The target is a bacterial orphan protein with the sequence: MQIKLPLAEEKKLTVLSRIEPGCLGPEGIKHVAAFCEFAQKQLSSLDSDFVHWQLSPRHDKNQAEMQYQLSNKTLSYQQAERYLALFDQSLDTFESHLHEQLAQLIDQYLGQ

The starting binder is a nanobody (VHH) of 112 residues: EVQLVESGGGLVQAGGSLRLSCVASGIDISNNFLAWYRQPPGNERDWVATIGPSYSRYADSVKGRFTVSRDNAKNTLYLQMNSLEPEDTATYYCWDAAYQIWGQGTLVTVSS

Predicted starting complex, target first:
Amino acid sequence: MQIKLPLAEEKKLTVLSRIEPGCLGPEGIKHVAAFCEFAQKQLSSLDSDFVHWQLSPRHDKNQAEMQYQLSNKTLSYQQAERYLALFDQSLDTFESHLHEQLAQLIDQYLGQ
Amino acid sequence: EVQLVESGGGLVQAGGSLRLSCVASGIDISNNFLAWYRQPPGNERDWVATIGPSYSRYADSVKGRFTVSRDNAKNTLYLQMNSLEPEDTATYYCWDAAYQIWGQGTLVTVSS
């Protein structure tokens, strides 16, 4: 089955990645909002044919680090896996790649 | 009581290895960002490594020589230090991002 890319915006997978302030060190609370804006711009072209990235600070431990949405409805892990499979990706490899990118962006942001 | 207690510091020959431990009590460190910092004699506290739920980061000066890890069952953070150099001499501190608390430190001395 061939899927026409790029997808219409309402058909794209919204990937919400919540960023812990502490990943930026003891002063992270002061920087996390600005970091999220920076990282979102840097990620904007990654998988953009089918993904819409949203980065925001993690407000408390009850918020998941990763959340997937389609048409403003939260997907289960299994639903997100099935969506990504349409693009020949597993959830594990998708998240691992994102996490590698985030670690690099943290290094860039902090000048390390 | 909420506290972090480092141990495992000591005197070691250059080229040697040492494993530091940071035992947390009064808090659950699972899924927290945790970090190691070090303060060389007469110098400022420098970042060494950070471990989060999904990824780890290292200062350039220790990449490939040091490994940060966590044992959730023991509520303990570790720093494996290999190929030690005299420049690694410092008091090493652990830090928990969620509680923004520091340990008391453990001294590592690397002799030439």
């Amino acid at each position: 089955m061939q899927i026409k890319l790029p997808l219409a915006e309402e058909k794209k997978l919204t990937v919400l990645s919540r960023i812990e302030p502490g990943c930026l060190g003891p002063e992270g609370i002061k920087h996390v909002a600005a970091f999220c804006e920076f990282a979102q711009k840097q990620l904007s072209s990654l998988d953009s044919d089918f993904v819409h990235w949203q980065l925001s600070p993690r407000h408390d431990k009850n918020q998941a680090e990763m959340q997937y949405q389609l048409s403003n409805k939260t997907l289960s892990y299994q639903q997100a896996e099935r969506y990504l499979a349409l693009f020949d990706q597993s959830l594990d490899t998708f998240e691992s790649h994102l996490h590698e990118q985030l670690a690099q962006l943290i290094d860039q942001y902090l000048g390390q | 009581e909420v506290q972090l207690v480092e141990s495992g510091g000591g005197l070691v020959q250059a080229g040697g290895s040492l494993r530091l431990s940071c035992v947390a009590s009064g808090i659950d460190i699972s899924n927290n960002f945790l970090a190691w910092y070090r303060q060389p004699p007469g110098n400022e506290r420098d970042w060494v490594a950070t471990i989060g739920p999904s990824y780890s980061r290292y200062a350039d000066s220790v990449k490939g020589r040091f490994t940060v890890s966590r044992d959730n069952a023991k509520n303990t953070l570790y720093l494996q230090m290999n190929s030690l150099e005299p420049e690694d001499t410092a008091t090493y501190y652990c830090w928990d991002a969620a509680y923004q608390i520091w340990g008391q430190g453990t001294l590592v001395t690397v002799s030439s």

The site combines a helical face, where the target's H99, A103 and I106 lie beside the acidic D107, with a stretch containing E20, G22, C23, G25 and P26 and a loop bearing K61. The binder's CDR2 meets the helical face, CDR1 reaches E20, C23 and K61, and CDR3 shares P26 with the framework. Both chains are numbered sequentially, without an antibody numbering scheme.

All structures and outcomes here come from computation, and no affinity has been measured. Each trial makes an edit to the template, meaning the best design so far.

## Trial 1: S54L

The edit puts leucine in place of S54, a CDR2 residue resting against the target's H99. Predicted binding is diminished in the mutant, so serine stays. Leucine still touches H99, and the contacts alone do not explain the decline. A purely nonpolar group may be ill suited to a spot near the target's acidic E65.

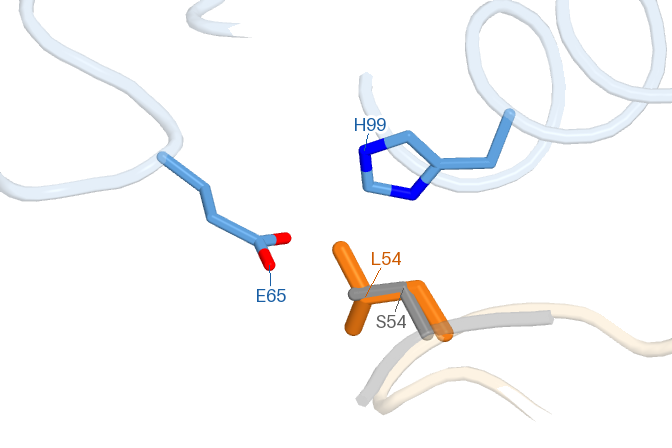
S54L beside target residues E65 and H99, with the old side chain gray, the new one orange and the target's residues blue. Throughout, dashed lines are the polar contacts of just the one model drawn; the discussion ignores those that don't recur across predictions.

## Trial 2: Y55N

Asparagine replaces the neighbouring Y55, whose ring lies across the target's H99, A103 and I106. As a result, much of the predicted affinity is lost, and the edit is dropped. The variant cannot be placed reliably on the target. A short amide probably fails to cover the largely nonpolar patch beneath the ring.

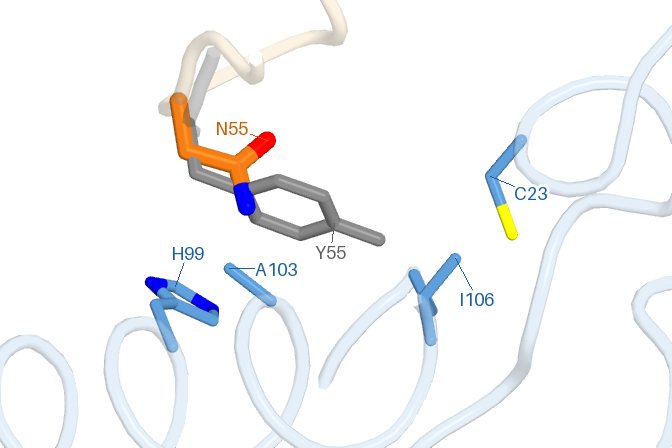
Y55N laid onto the earlier design's pose, with target residues C23, H99, A103 and I106.

## Trial 3: R57F

R57 in CDR2 becomes phenylalanine. The arginine lies along the target's A103 and I106, forms a salt bridge with D107, and hydrogen-bonds to Q112 and the backbone of C23. The edit yields a far looser binder in the prediction and is set aside. No dependable binding geometry emerges, plausibly because a phenyl ring offers nonpolar surface but none of arginine's polar interactions.

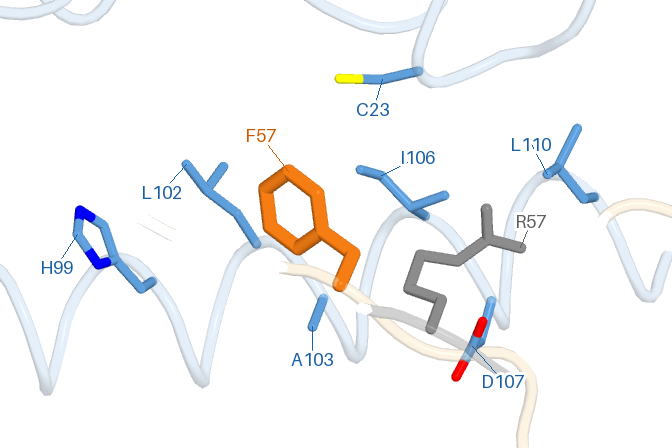
R57F among target residues including C23, A103, I106 and D107.

## Trial 4: S54G

Glycine removes the side chain of the binder's S54, which touches the target's H99. Once it is introduced, the modelled interaction weakens sharply, and the template stands. The binder's placement becomes uncertain. Loss of contact with H99 may contribute, as may the extra backbone freedom that glycine gives a loop.

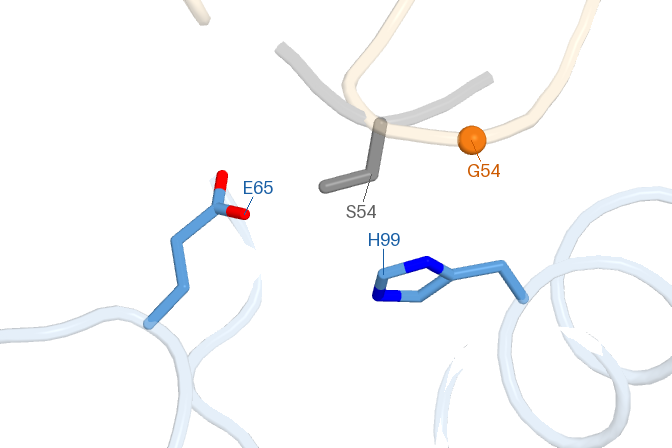
S54G near target residues E65 and H99.

## Trial 5: Y55D

Aspartate takes the place of the binder's Y55 over the target's H99, A103 and I106. Computed binding is greatly diminished, and the edit is discarded. As with asparagine, no clear arrangement of the complex results. The likely cause is again the missing ring, here with the added cost of stripping water from a charge.

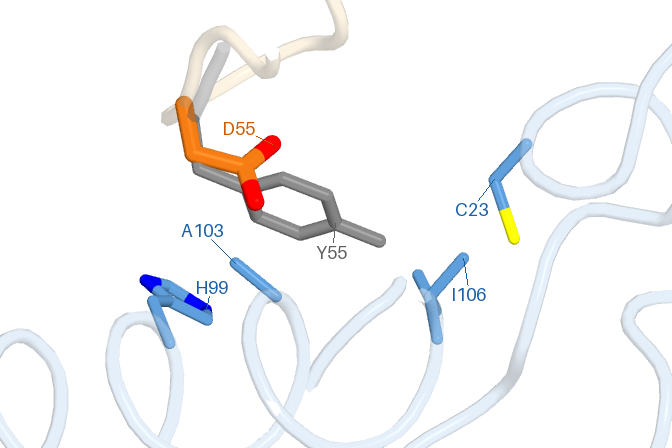
Y55D superimposed on the earlier design's pose, with target residues C23, H99, A103 and I106.

## Trial 6: A98D

A98 in CDR3, which has no steady contact with the target, becomes aspartate. Predicted affinity is gained, and A98D enters the template. The new carboxylate forms a salt bridge with the target's K61. That attraction appears to outweigh both the nearby like charge of the target's E20 and a lost contact between the binder's W95 and the target's G22.

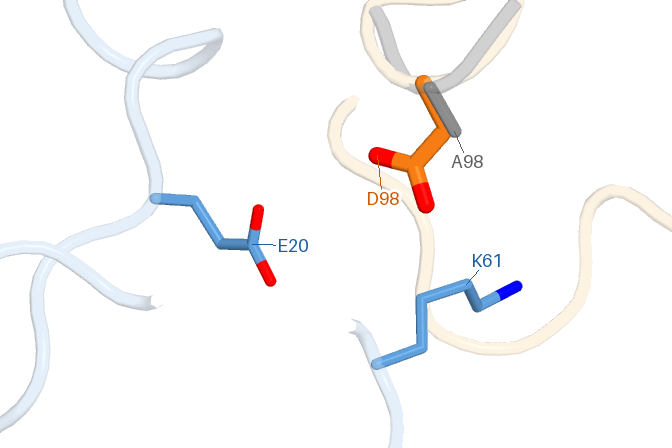
A98D with target residues E20 and K61.

## Trial 7: D28T

Threonine replaces D28, a CDR1 residue that makes no lasting contact with the target. The edit yields a binder predicted to be about equivalent to the template, and it is not carried forward. Threonine also stays clear of the target, which probably explains why removing the charge matters so little.

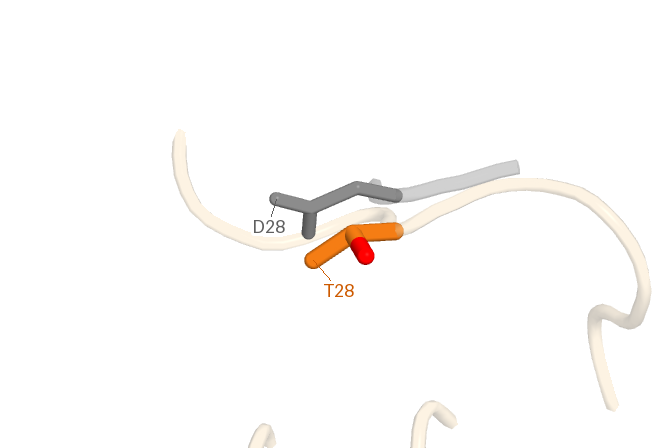
D28T, with no target residue near enough to be drawn.

## Trial 8: R57W

Tryptophan replaces the binder's R57, which covers the target's A103 and I106 and makes polar contacts with C23, D107 and Q112. With this edit, the computed interaction weakens severely, so arginine remains. The variant has no trustworthy position on the target. Tryptophan is large and can donate a hydrogen bond, but these properties seem no substitute for a flexible, positive partner for D107.

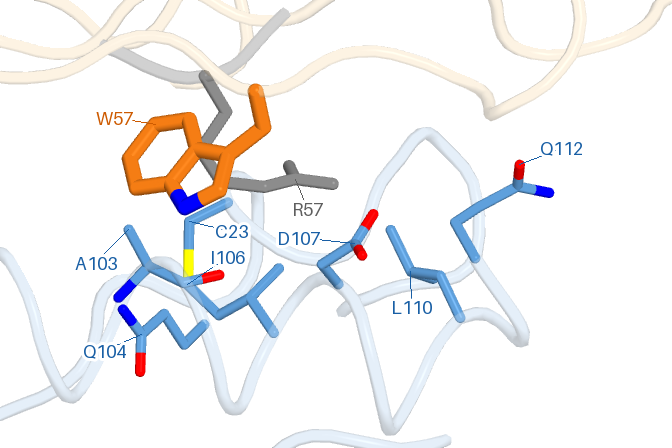
R57W among target residues including C23, A103, I106, D107 and Q112.

## Trial 9: F33R

F33 in CDR1, which in the current template sits against the target's E20, G22 and C23, becomes arginine. The mutant's predicted binding is much diminished, and phenylalanine is kept. The complex is too uncertain for new contacts to be assigned. Although arginine could in principle pair with E20, this surface seems to prefer a flat, nonpolar ring.

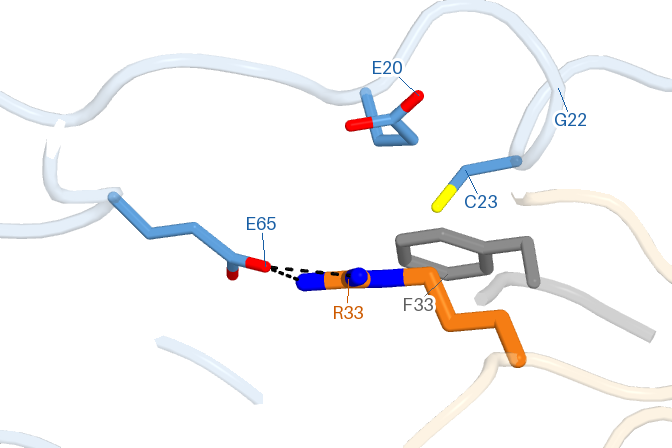
F33R with target residues E20, G22, C23 and E65.

## Trial 10: R57F

Phenylalanine again replaces the binder's R57, this time with D98 present. The arginine still contacts the target's C23, A103, I106, D107 and Q112. The result is a large loss of expected affinity, and the template is unchanged. Once more the binder finds no convincing placement, suggesting that the salt bridge added in CDR3 cannot make up for the interactions of R57.

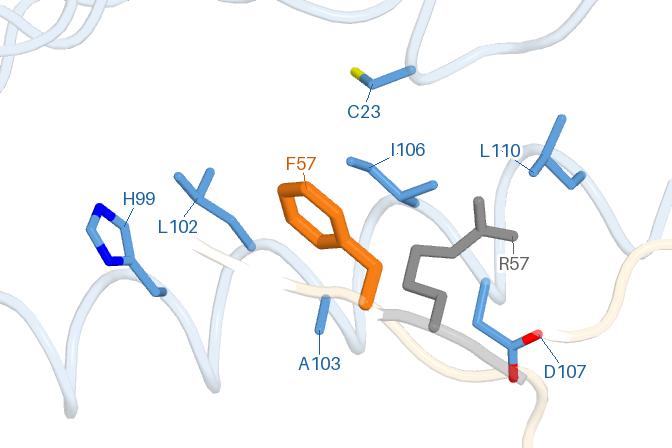
R57F near target residues including A103, I106, D107 and L110.

## Trial 11: Y55F

This edit removes only the hydroxyl of the binder's Y55, the residue covering the target's H99, A103 and I106. It yields a tighter predicted binder and joins A98D in the template. F55 keeps the same partners, while the binder's R57 gives up its hydrogen bond to the target's C23 backbone, so the contacts do not account for the gain. Taken with Y55N and Y55D, the result suggests that this patch favors a ring and has little use for polarity.

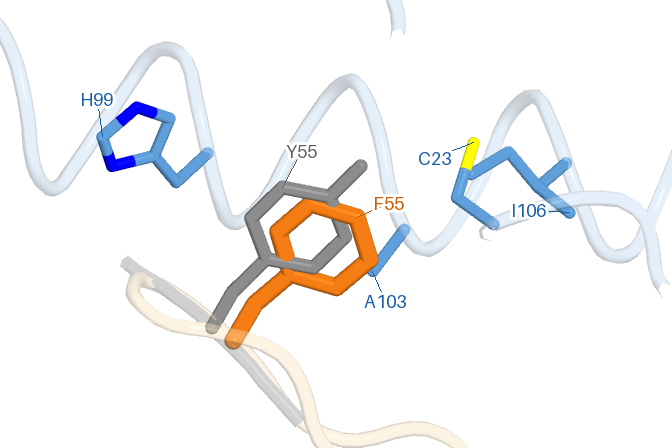
Y55F against target residues C23, H99, A103 and I106.

## Trial 12: D98N

Asparagine neutralizes the binder's D98, which pairs with the target's K61 and lies close to its E20. Once the edit is introduced, the modelled interaction weakens, so aspartate stays. N98 touches E20 and makes a backbone hydrogen bond to K61, while contact with the target's G22 passes from the binder's F33 to W95. The salt bridge is apparently worth more than relief from the like charge.

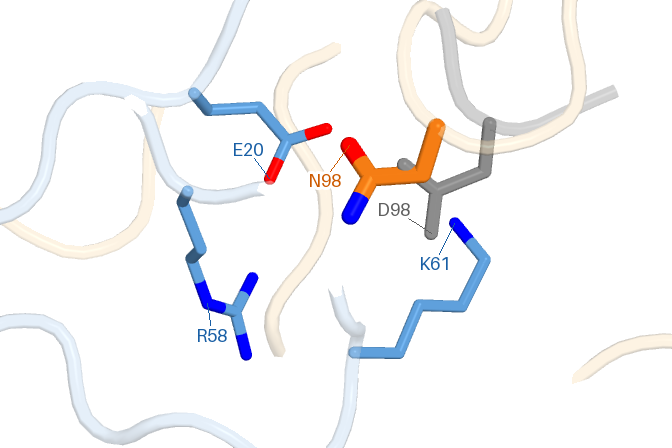
D98N with target residues E20, R58 and K61.

## Trial 13: Q100L

Leucine replaces Q100, a CDR3 residue that only grazes the target's P26. Predicted binding is strongly diminished, and the edit is rejected. L100 has no steady target contact. Elsewhere, the binder's D98 settles against the target's K61, and the target's G22 again exchanges the binder's F33 for W95. These small shifts do not explain so large a decline, though glutamine may help to shape the loop.

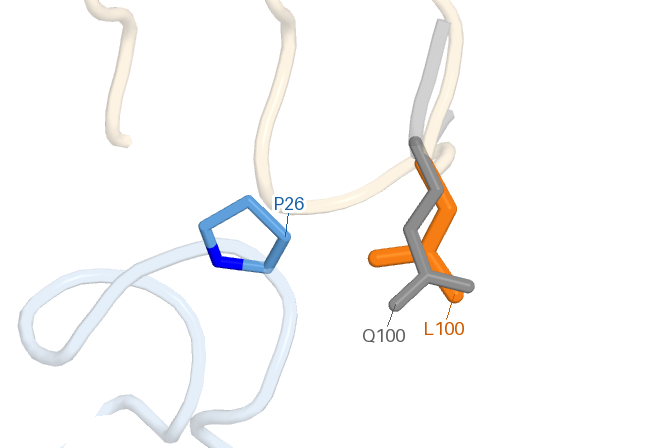
Q100L beside target residue P26.

## Trial 14: A97L

A97 in CDR3, which rests on the target's G22, is enlarged to leucine. As a result, computed affinity falls steeply, and alanine is retained. No reliable bound structure is obtained. Glycine lets a partner approach the target's backbone closely, so there is probably room for a methyl group and little more.

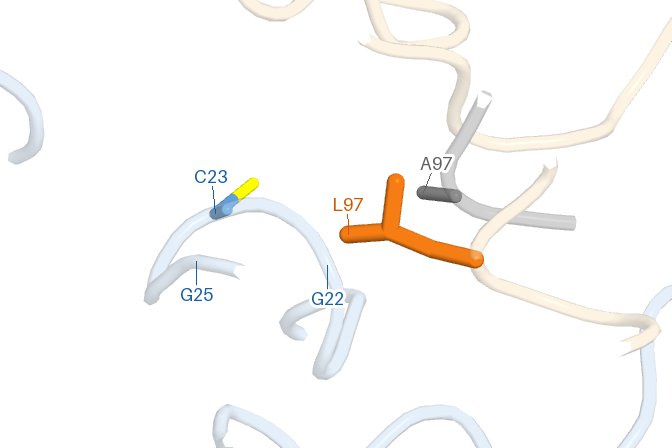
A97L with target residues G22, C23 and G25.

## Trial 15: S54H

Histidine replaces the binder's S54, which contacts the target's H99. Applied to the template, the edit yields a binder predicted to hold more tightly, and it is carried forward. H54 keeps the H99 contact and adds a hydrogen bond to the target's E65. Neither leucine nor glycine has a side-chain donor, and serine may be too short, so reach combined with polarity is the likely advantage.

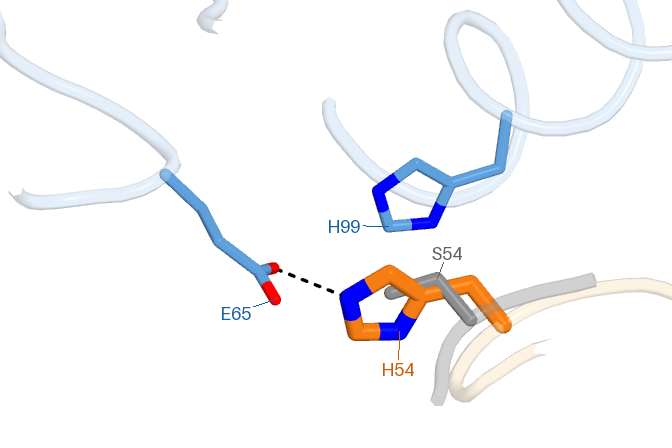
S54H with target residues E65 and H99.

## Trial 16: R57A

Alanine truncates the binder's R57, which now lies on the target's A103 and I106 and pairs with D107. Once it is introduced, the predicted interaction weakens greatly, and arginine is kept. A57 scarcely reaches A103 and I106, and the salt bridge is gone. The binder's W47 shifts from the target's Q112 to D107 and L110, and the binder's D60 comes near the like charge of D107. In CDR1, N31 loses its backbone hydrogen bond to the target's K61, and F33 its contact with G22. Leaving D107 without a positive partner is a plausible cost shared by every replacement tried here.

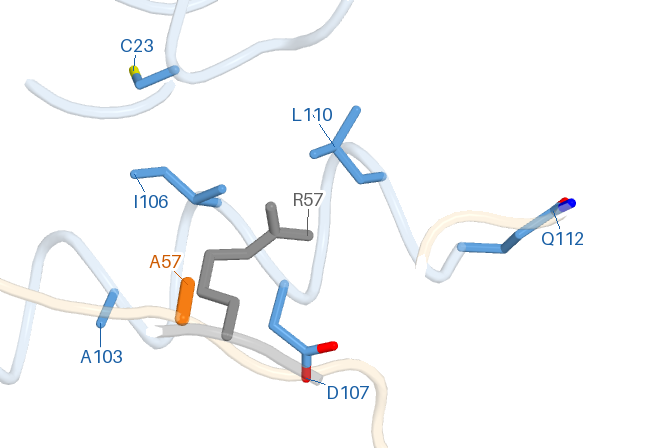
R57A among target residues C23, A103, I106, D107, L110 and Q112.

## The resulting design

The best design carries S54H, Y55F and A98D. It has a confidently modelled interface and is predicted to bind far better than the starting nanobody.

Its sequence is: EVQLVESGGGLVQAGGSLRLSCVASGIDISNNFLAWYRQPPGNERDWVATIGPHFSRYADSVKGRFTVSRDNAKNTLYLQMNSLEPEDTATYYCWDADYQIWGQGTLVTVSS

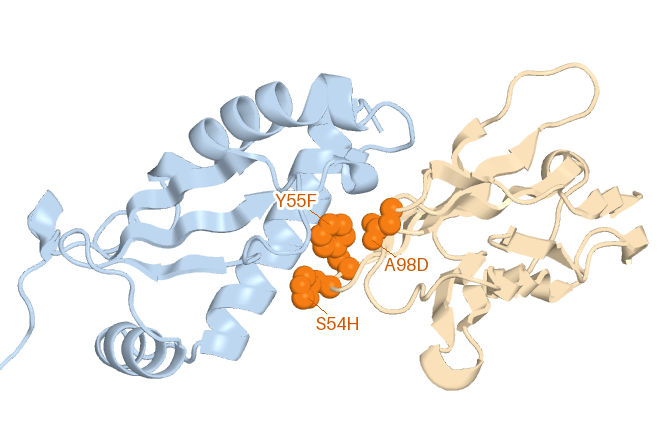
The whole final complex, with the target pale blue, the binder pale orange and the side chains that differ from the start as orange spheres.

Against this target, the predictions favor nonpolar contacts bordered by matched polar groups. The binder does best with phenylalanine at 55 over the target's H99, A103 and I106, a ring at 33 against E20, G22 and C23, and a small residue at 97 facing G22. Around these, the preferred binder residues are arginine at 57 for the target's D107, aspartate at 98 for K61, and histidine at 54 for E65 and H99. The binder's aromatic Y37, W95 and W102 gather around the target's P26, although no trial tests them.

The predictions disfavor uncharged replacements for the binder's R57, short polar residues at 55, arginine at 33, added bulk at 97, glycine or leucine at 54, and loss of the charge at 98. They also favor keeping glutamine over leucine at 100, even though it hardly meets the target.